# Mutating a nanobody against a carbonic anhydrase

Target, a carbonic anhydrase from the FCB group (possibly a single domain): MIQAGTVVQSNVEPYHHFIALTSPNAADEVLFVTCSDARHFPFEPVRLHEGDHPFVVKETALVLKRTRRVAVAKIASNIPLHFARRTPLDAAVLQRLQAEAKASGRLPPAWIDDLP

Starting binder, a 122-residue nanobody: QVQLQESGGGLVQPGGSLTLSCAASGYTGSIVVTGWFRQAPGKENEGVAAIRRNDGIATYADSVKGRFTISRDNAKDTVYLRMNSLKPEDTAIYYCASKARTRDLLDATYYWGQGTQVTVSS

Predicted starting complex, target first:
Amino acid sequence: MIQAGTVVQSNVEPYHHFIALTSPNAADEVLFVTCSDARHFPFEPVRLHEGDHPFVVKETALVLKRTRRVAVAKIASNIPLHFARRTPLDAAVLQRLQAEAKASGRLPPAWIDDLP
Amino acid sequence: QVQLQESGGGLVQPGGSLTLSCAASGYTGSIVVTGWFRQAPGKENEGVAAIRRNDGIATYADSVKGRFTISRDNAKDTVYLRMNSLKPEDTAIYYCASKARTRDLLDATYYWGQGTQVTVSS
């Protein structure tokens, strides 16, 4: 099931990780966020650090400018071929990311409503 | 322009084993992941297993973990699905699918084989 804190990794190079930053809204969509090496996105304010998740081996940016509102079914139908499912984020990490994304000013106001 | 040919399907008793093969031809250098989907009567297509061409890392659906093993032989452009401990619920048409590099991360377009029937019945 795709819920807030779900982590997937693409099986297509460069094998980026993605997170569902929200639980499904009324349209059954989540905010689907690319995770990338923070050095490539120096102005993205929301970061993961070593210890936040096993995939995070260096400072990692949530690339909010590439975030998409994506139907759960479209993500789920790509598991396991395009996406490999990974351990979900710990609740404390997820809550921090959600609060920081909301405060960032980087998301459309309509998408802020999807955040808790 | 990638063509996929499955083989190895058949009738098997519960608890039995089969190995499916998927041979790729054409412009196979563009392939980045190959895997298997299955479709049982009256059900949606289900992803079963995938293997990355570059490093051989495999991913499985929860329903087949521990019973199925996907592997590849890049010299032959062939991917294998070894299916052990087969159950009646595994009865389906199994399709090999491969994906070329794409710009859209959520593009679910695959090259598909013709399908091979697996029937698990006493």

The target site combines loop residues N11, V12, E13, Y15, I79 to H82 and R86, helical K74, S77 and N78, and strand residues including F18, F32, R68, V70 and F83. The binder's CDR3 meets target F18, F32, R68 and H82, while its F37, A50 and Y110 surround target L81.

All structures and binding effects here are computed, not measured. Numbering runs sequentially along each chain, without an antibody scheme. Each mutant is made from, and compared with, the best binder so far, called the parent sequence.

## N54K and L105P

This pair comes out ahead in the prediction and becomes the parent sequence. In CDR2, N54 only grazes target E13, whereas the longer, positive lysine forms a salt bridge with it. In CDR3, proline preserves leucine's packing on target F18 and backbone hydrogen bond to H82, and may stiffen the loop. Binder T59 gains a hydrogen bond to the target's P80 backbone, while binder L106 leaves target K74. Either mutation could be responsible.

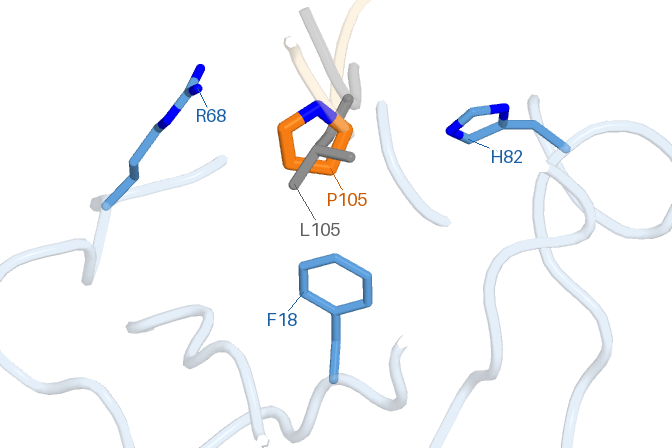
L105P near target F18, R68 and H82, with the old side chain gray, the new one orange and target residues blue. Each close-up shows one of several predicted models, with close polar atoms joined by dashes; the text goes by what most predictions agree on, which may be fewer bonds.

## R52Y and L106D

These mutations are predicted to weaken binding greatly, leaving no reliable pose. In the parent sequence, CDR2's R52 rests against target N11 and Y15, and CDR3's L106 against F32, R68, V70 and F83. Burying aspartate in that largely nonpolar patch is probably costly, though tyrosine may contribute.

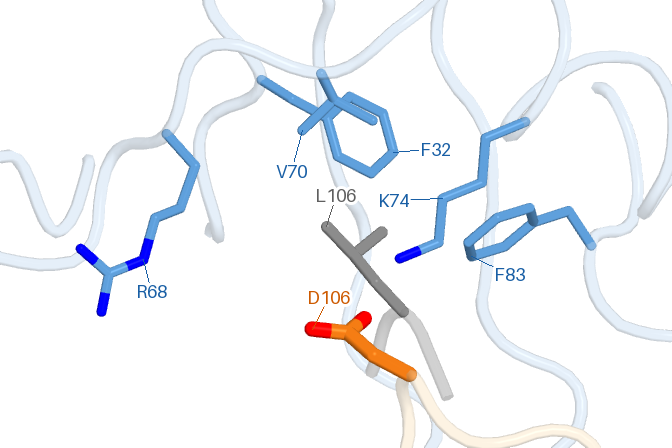
L106D with target F32, R68, V70, K74 and F83.

## R101Y and P105N

The mutant falls far behind in the prediction, with no dependable placement. Tyrosine cannot reproduce the salt bridge from CDR3's R101 to target E13, and polar asparagine may suit target F18 less well than proline does. The two effects cannot be separated.

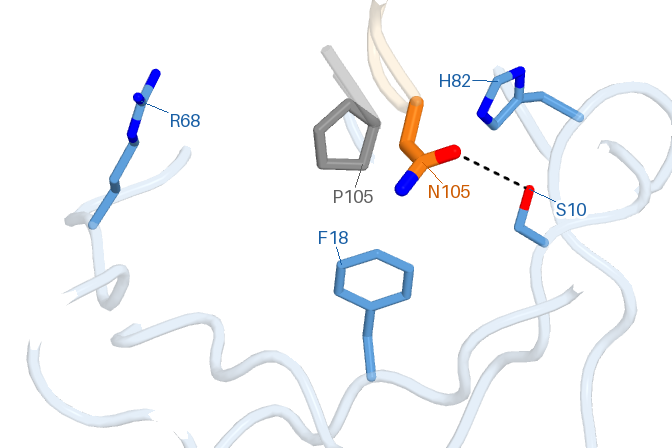
P105N beside target S10, F18, R68 and H82.

## K54G

Glycine here is predicted to weaken binding. The salt bridge to target E13 disappears, leaving only a glancing contact with Y15. This suggests that the lysine is useful, although glycine's flexibility may also cost something.

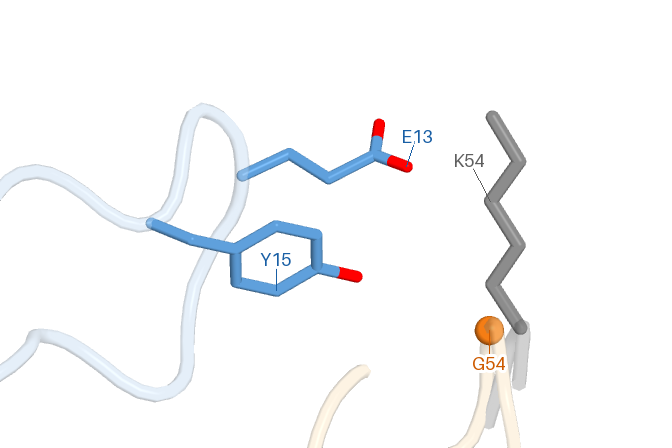
K54G near target E13 and Y15.

## V32T and R52K

The prediction puts this pair far behind and finds no convincing pose. Threonine adds a hydroxyl where CDR1's V32 touches nonpolar target V12. Lysine keeps the charge of binder R52 but lacks its flat guanidinium group, which may fit better against target N11 and Y15.

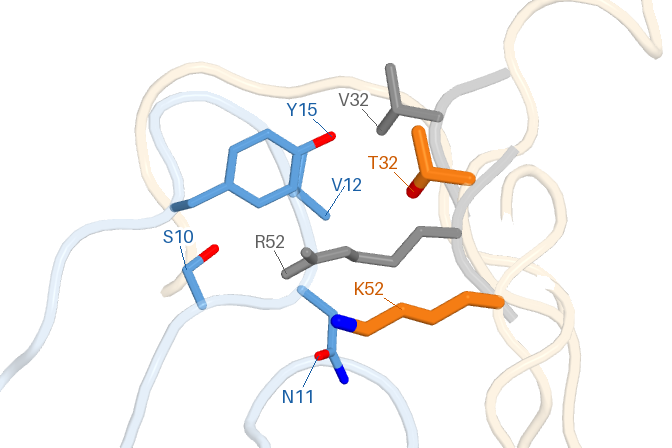
R52K and V32T with target S10, N11, V12 and Y15.

## P105K and Y110H

Predicted binding weakens sharply. Lysine makes no lasting target contact, giving up proline's hold on F18 and H82. At CDR3 position 110, histidine still lies against target L81 but loses tyrosine's hydrogen bond to N78.

Binder A50 and T59 now pack against target P80, but T59 loses its hydrogen bond there. Binder D104 loses its salt bridge to target R68, and binder L106 leaves target F32, suggesting a wider disturbance of CDR3.

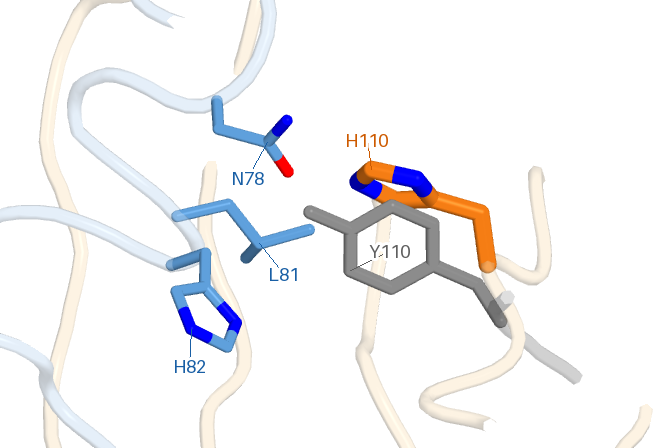
Y110H beside target N78, L81 and H82.

## V33L

Leucine is predicted to strengthen binding and joins the parent sequence. This CDR1 residue trades packing on target L81 for packing on N11. Binder T59 gains a hydrogen bond to target N11, binder A61 meets target P80, and binder Y110 bonds to the target's H82 backbone. The longer side chain seems to help seat the wider interface.

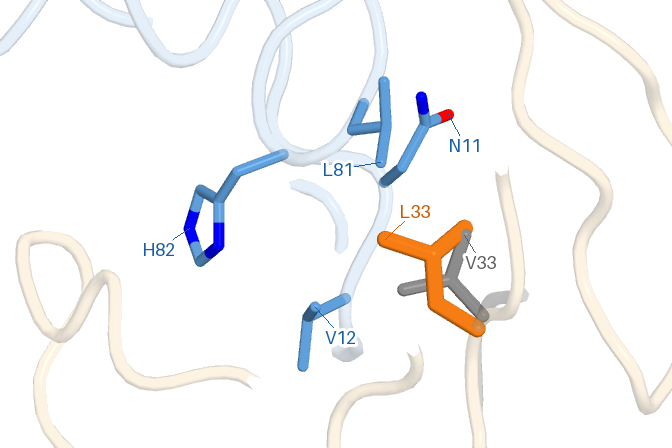
V33L among target N11, V12, L81 and H82.

## D104E

The prediction is essentially unchanged, so the parent sequence keeps D104. Both acids form a salt bridge from CDR3 to target R68, which apparently accommodates either length.

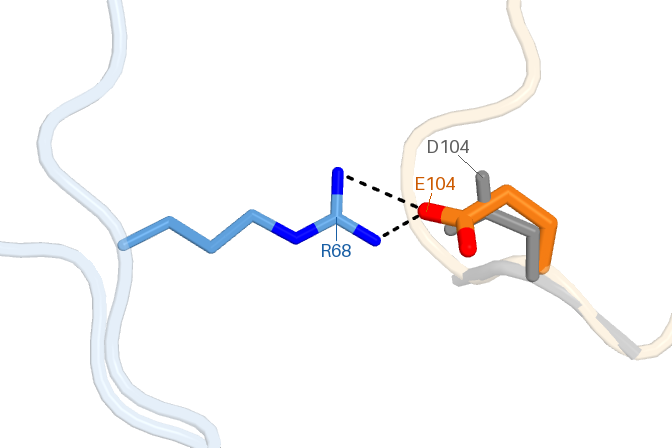
D104E facing target R68.

## G35R and R101K

This mutant comes out far behind in the prediction, without a trustworthy pose. CDR1's G35 lies just within reach of target L81, where a large, charged arginine would probably crowd the interface. Lysine keeps the charge that binder R101 offers target E13, making it the milder change chemically, but neither mutation is isolated.

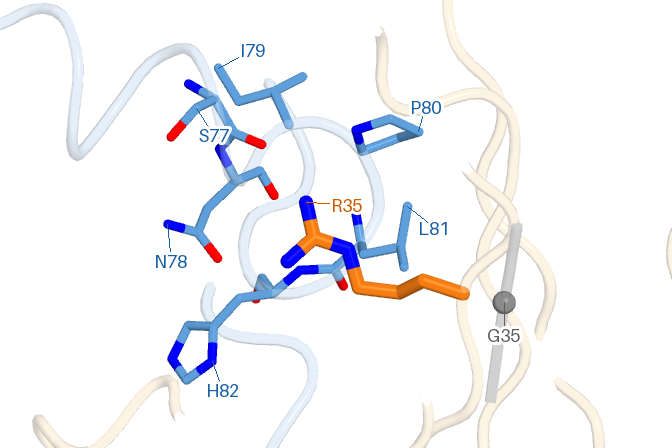
G35R laid onto the earlier design's pose, with target residues S77 through H82.

## R52I and Y110N

A large loss of binding is predicted, and the pose becomes uncertain. Binder R52 lies against target Y15 and now hydrogen-bonds to N11, despite nearby positive R86. Isoleucine cannot make that bond. Asparagine lacks the ring and reach with which binder Y110 covers target L81 and bonds to N78 and the H82 backbone.

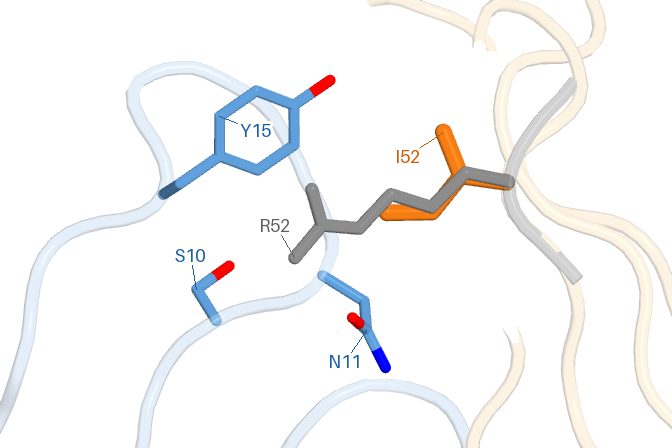
R52I laid onto the earlier design's pose, near target S10, N11 and Y15.

## Y110F

Removing the hydroxyl is predicted to weaken binding. Phenylalanine still packs against target L81, but the hydrogen bonds to N78 and the H82 backbone vanish. The ring alone appears to do only part of tyrosine's job.

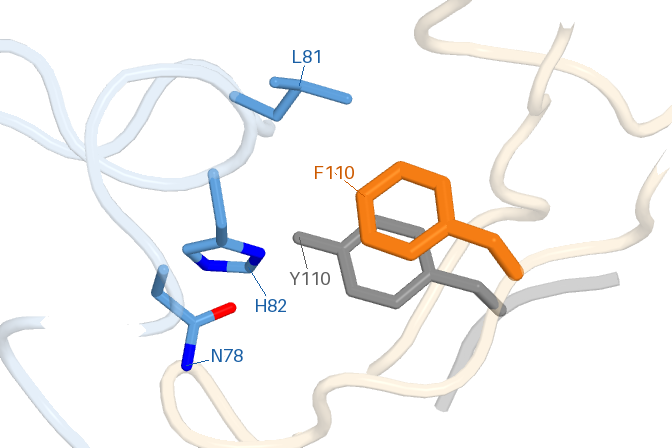
Y110F with target N78, L81 and H82.

## G35A

One added methyl group puts the mutant far behind in the prediction. Alanine packs against target L81, and binder L106 regains target K74. However, binder R52 loses its hydrogen bond to target N11 while moving away from R86, and binder A61 leaves target P80. The methyl may wedge the surfaces out of register, so a new contact need not be a gain.

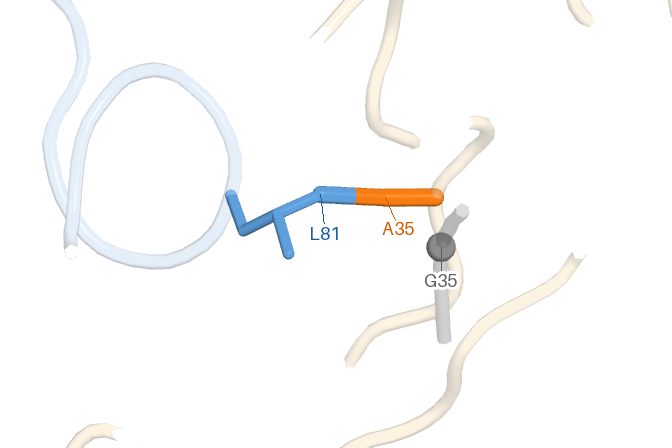
G35A next to target L81.

## G35M and D107T

These mutations are predicted to weaken binding severely, and no clear pose emerges. CDR3's D107 only brushes target H82, so its contacts explain little. Methionine probably crowds target L81, consistent with the result for alanine.

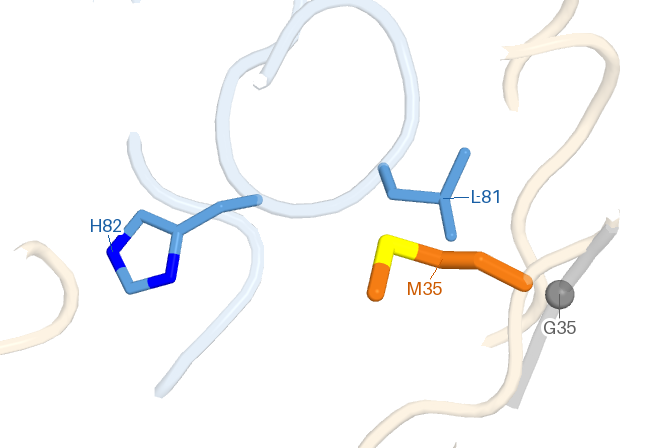
G35M laid onto the earlier design's pose, beside target L81 and H82.

## R52S and D55E

Far behind in the prediction, this mutant also lacks a settled pose. Serine is probably too short to replace arginine against target N11 and Y15. Glutamate lengthens a CDR2 residue that scarcely meets Y15. Replacing R52 has repeatedly accompanied large losses, but always alongside another mutation.

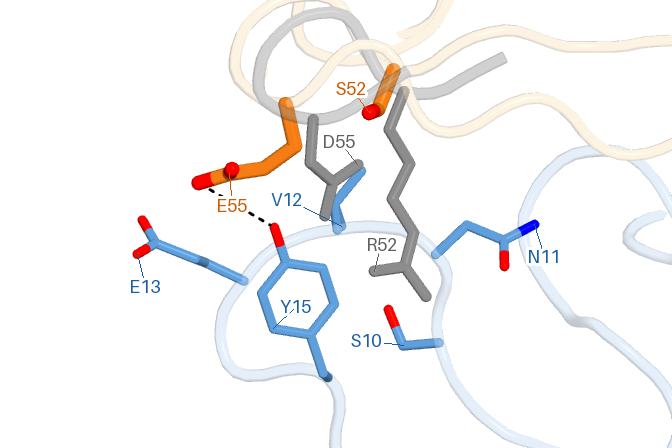
R52S and D55E with target S10, N11, V12, E13 and Y15.

## K99H and L106F

The pair comes out far behind in the prediction. At CDR3 position 99, histidine adds a hydrogen bond to target H82 but loses lysine's packing on V12. Phenylalanine keeps leucine's contacts and extends to target K74 and I75.

Meanwhile, binder P105 shifts from target F18 to H82 and F83, and binder Y110 loses its bond to the H82 backbone. The larger ring may displace the loop, although histidine could share responsibility.

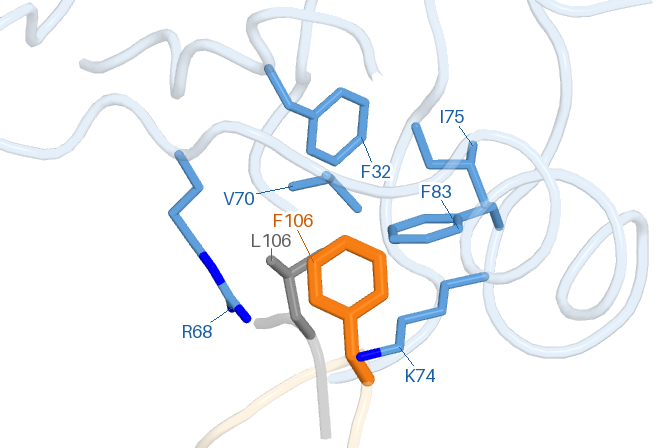
L106F among target F32, R68, V70, K74, I75 and F83.

## L33A and A50S

Binding is predicted to be much weaker, with no credible pose. Alanine removes the bulk that binder L33 sets against target N11, while serine puts a CDR2 hydroxyl against nonpolar target L81. Both plausibly loosen the packing.

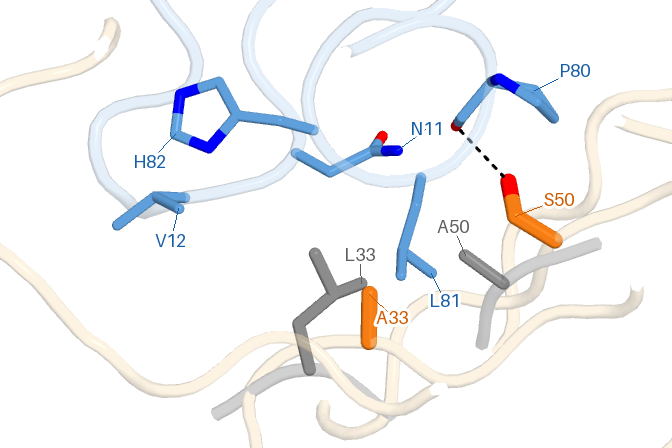
A50S and L33A near target N11, V12, P80, L81 and H82.

## R101P and A108F

This pair is predicted to strengthen binding greatly and is carried forward. CDR3's A108 hardly reaches target N78, whereas phenylalanine packs against K74, N78, H82 and F83, apparently filling unused space. Proline gives up the salt bridge to target E13 and makes no stable contact, and binder V32 leaves target V12.

That bridge is therefore dispensable in this combination. The new ring is an attractive explanation, but proline may also help by shaping CDR3.

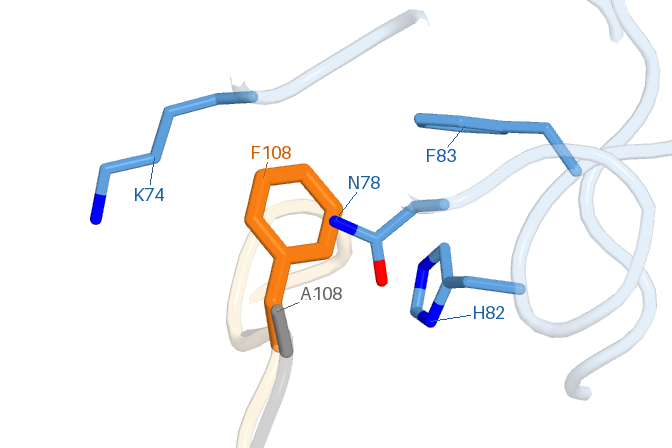
A108F against target K74, N78, H82 and F83.

## The resulting nanobody

The best design carries V33L, N54K, R101P, L105P and A108F. It comes out far ahead of the start in the prediction, with a confidently modelled interface.

Final sequence: QVQLQESGGGLVQPGGSLTLSCAASGYTGSIVLTGWFRQAPGKENEGVAAIRRKDGIATYADSVKGRFTISRDNAKDTVYLRMNSLKPEDTAIYYCASKAPTRDPLDFTYYWGQGTQVTVSS

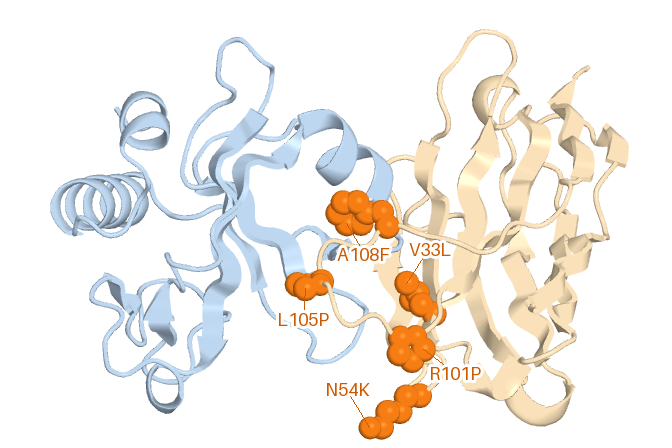
The final complex, with the target pale blue, the binder pale orange and side chains that differ from the start as orange spheres.

## What this target wants

The predictions favor nonpolar CDR3 packing: P105 on target F18, L106 on target F32 and R68, and F108 against target K74, N78, H82 and F83. Binder F37, A50 and Y110 enclose target L81, with tyrosine preferred for its hydrogen bonds to N78 and H82.

Around these, the favored binder sets L33, R52 and T59 against target N11, K99 against target V12 and H82, and K54 opposite target E13. Either acid at binder position 104 suits target R68.

The clearest changes to avoid are adding a side chain at binder G35 and removing the Y110 hydroxyl. Paired mutations also argue, less directly, against replacing binder R52, putting polar side chains at 105, or adding charge or bulk at 106.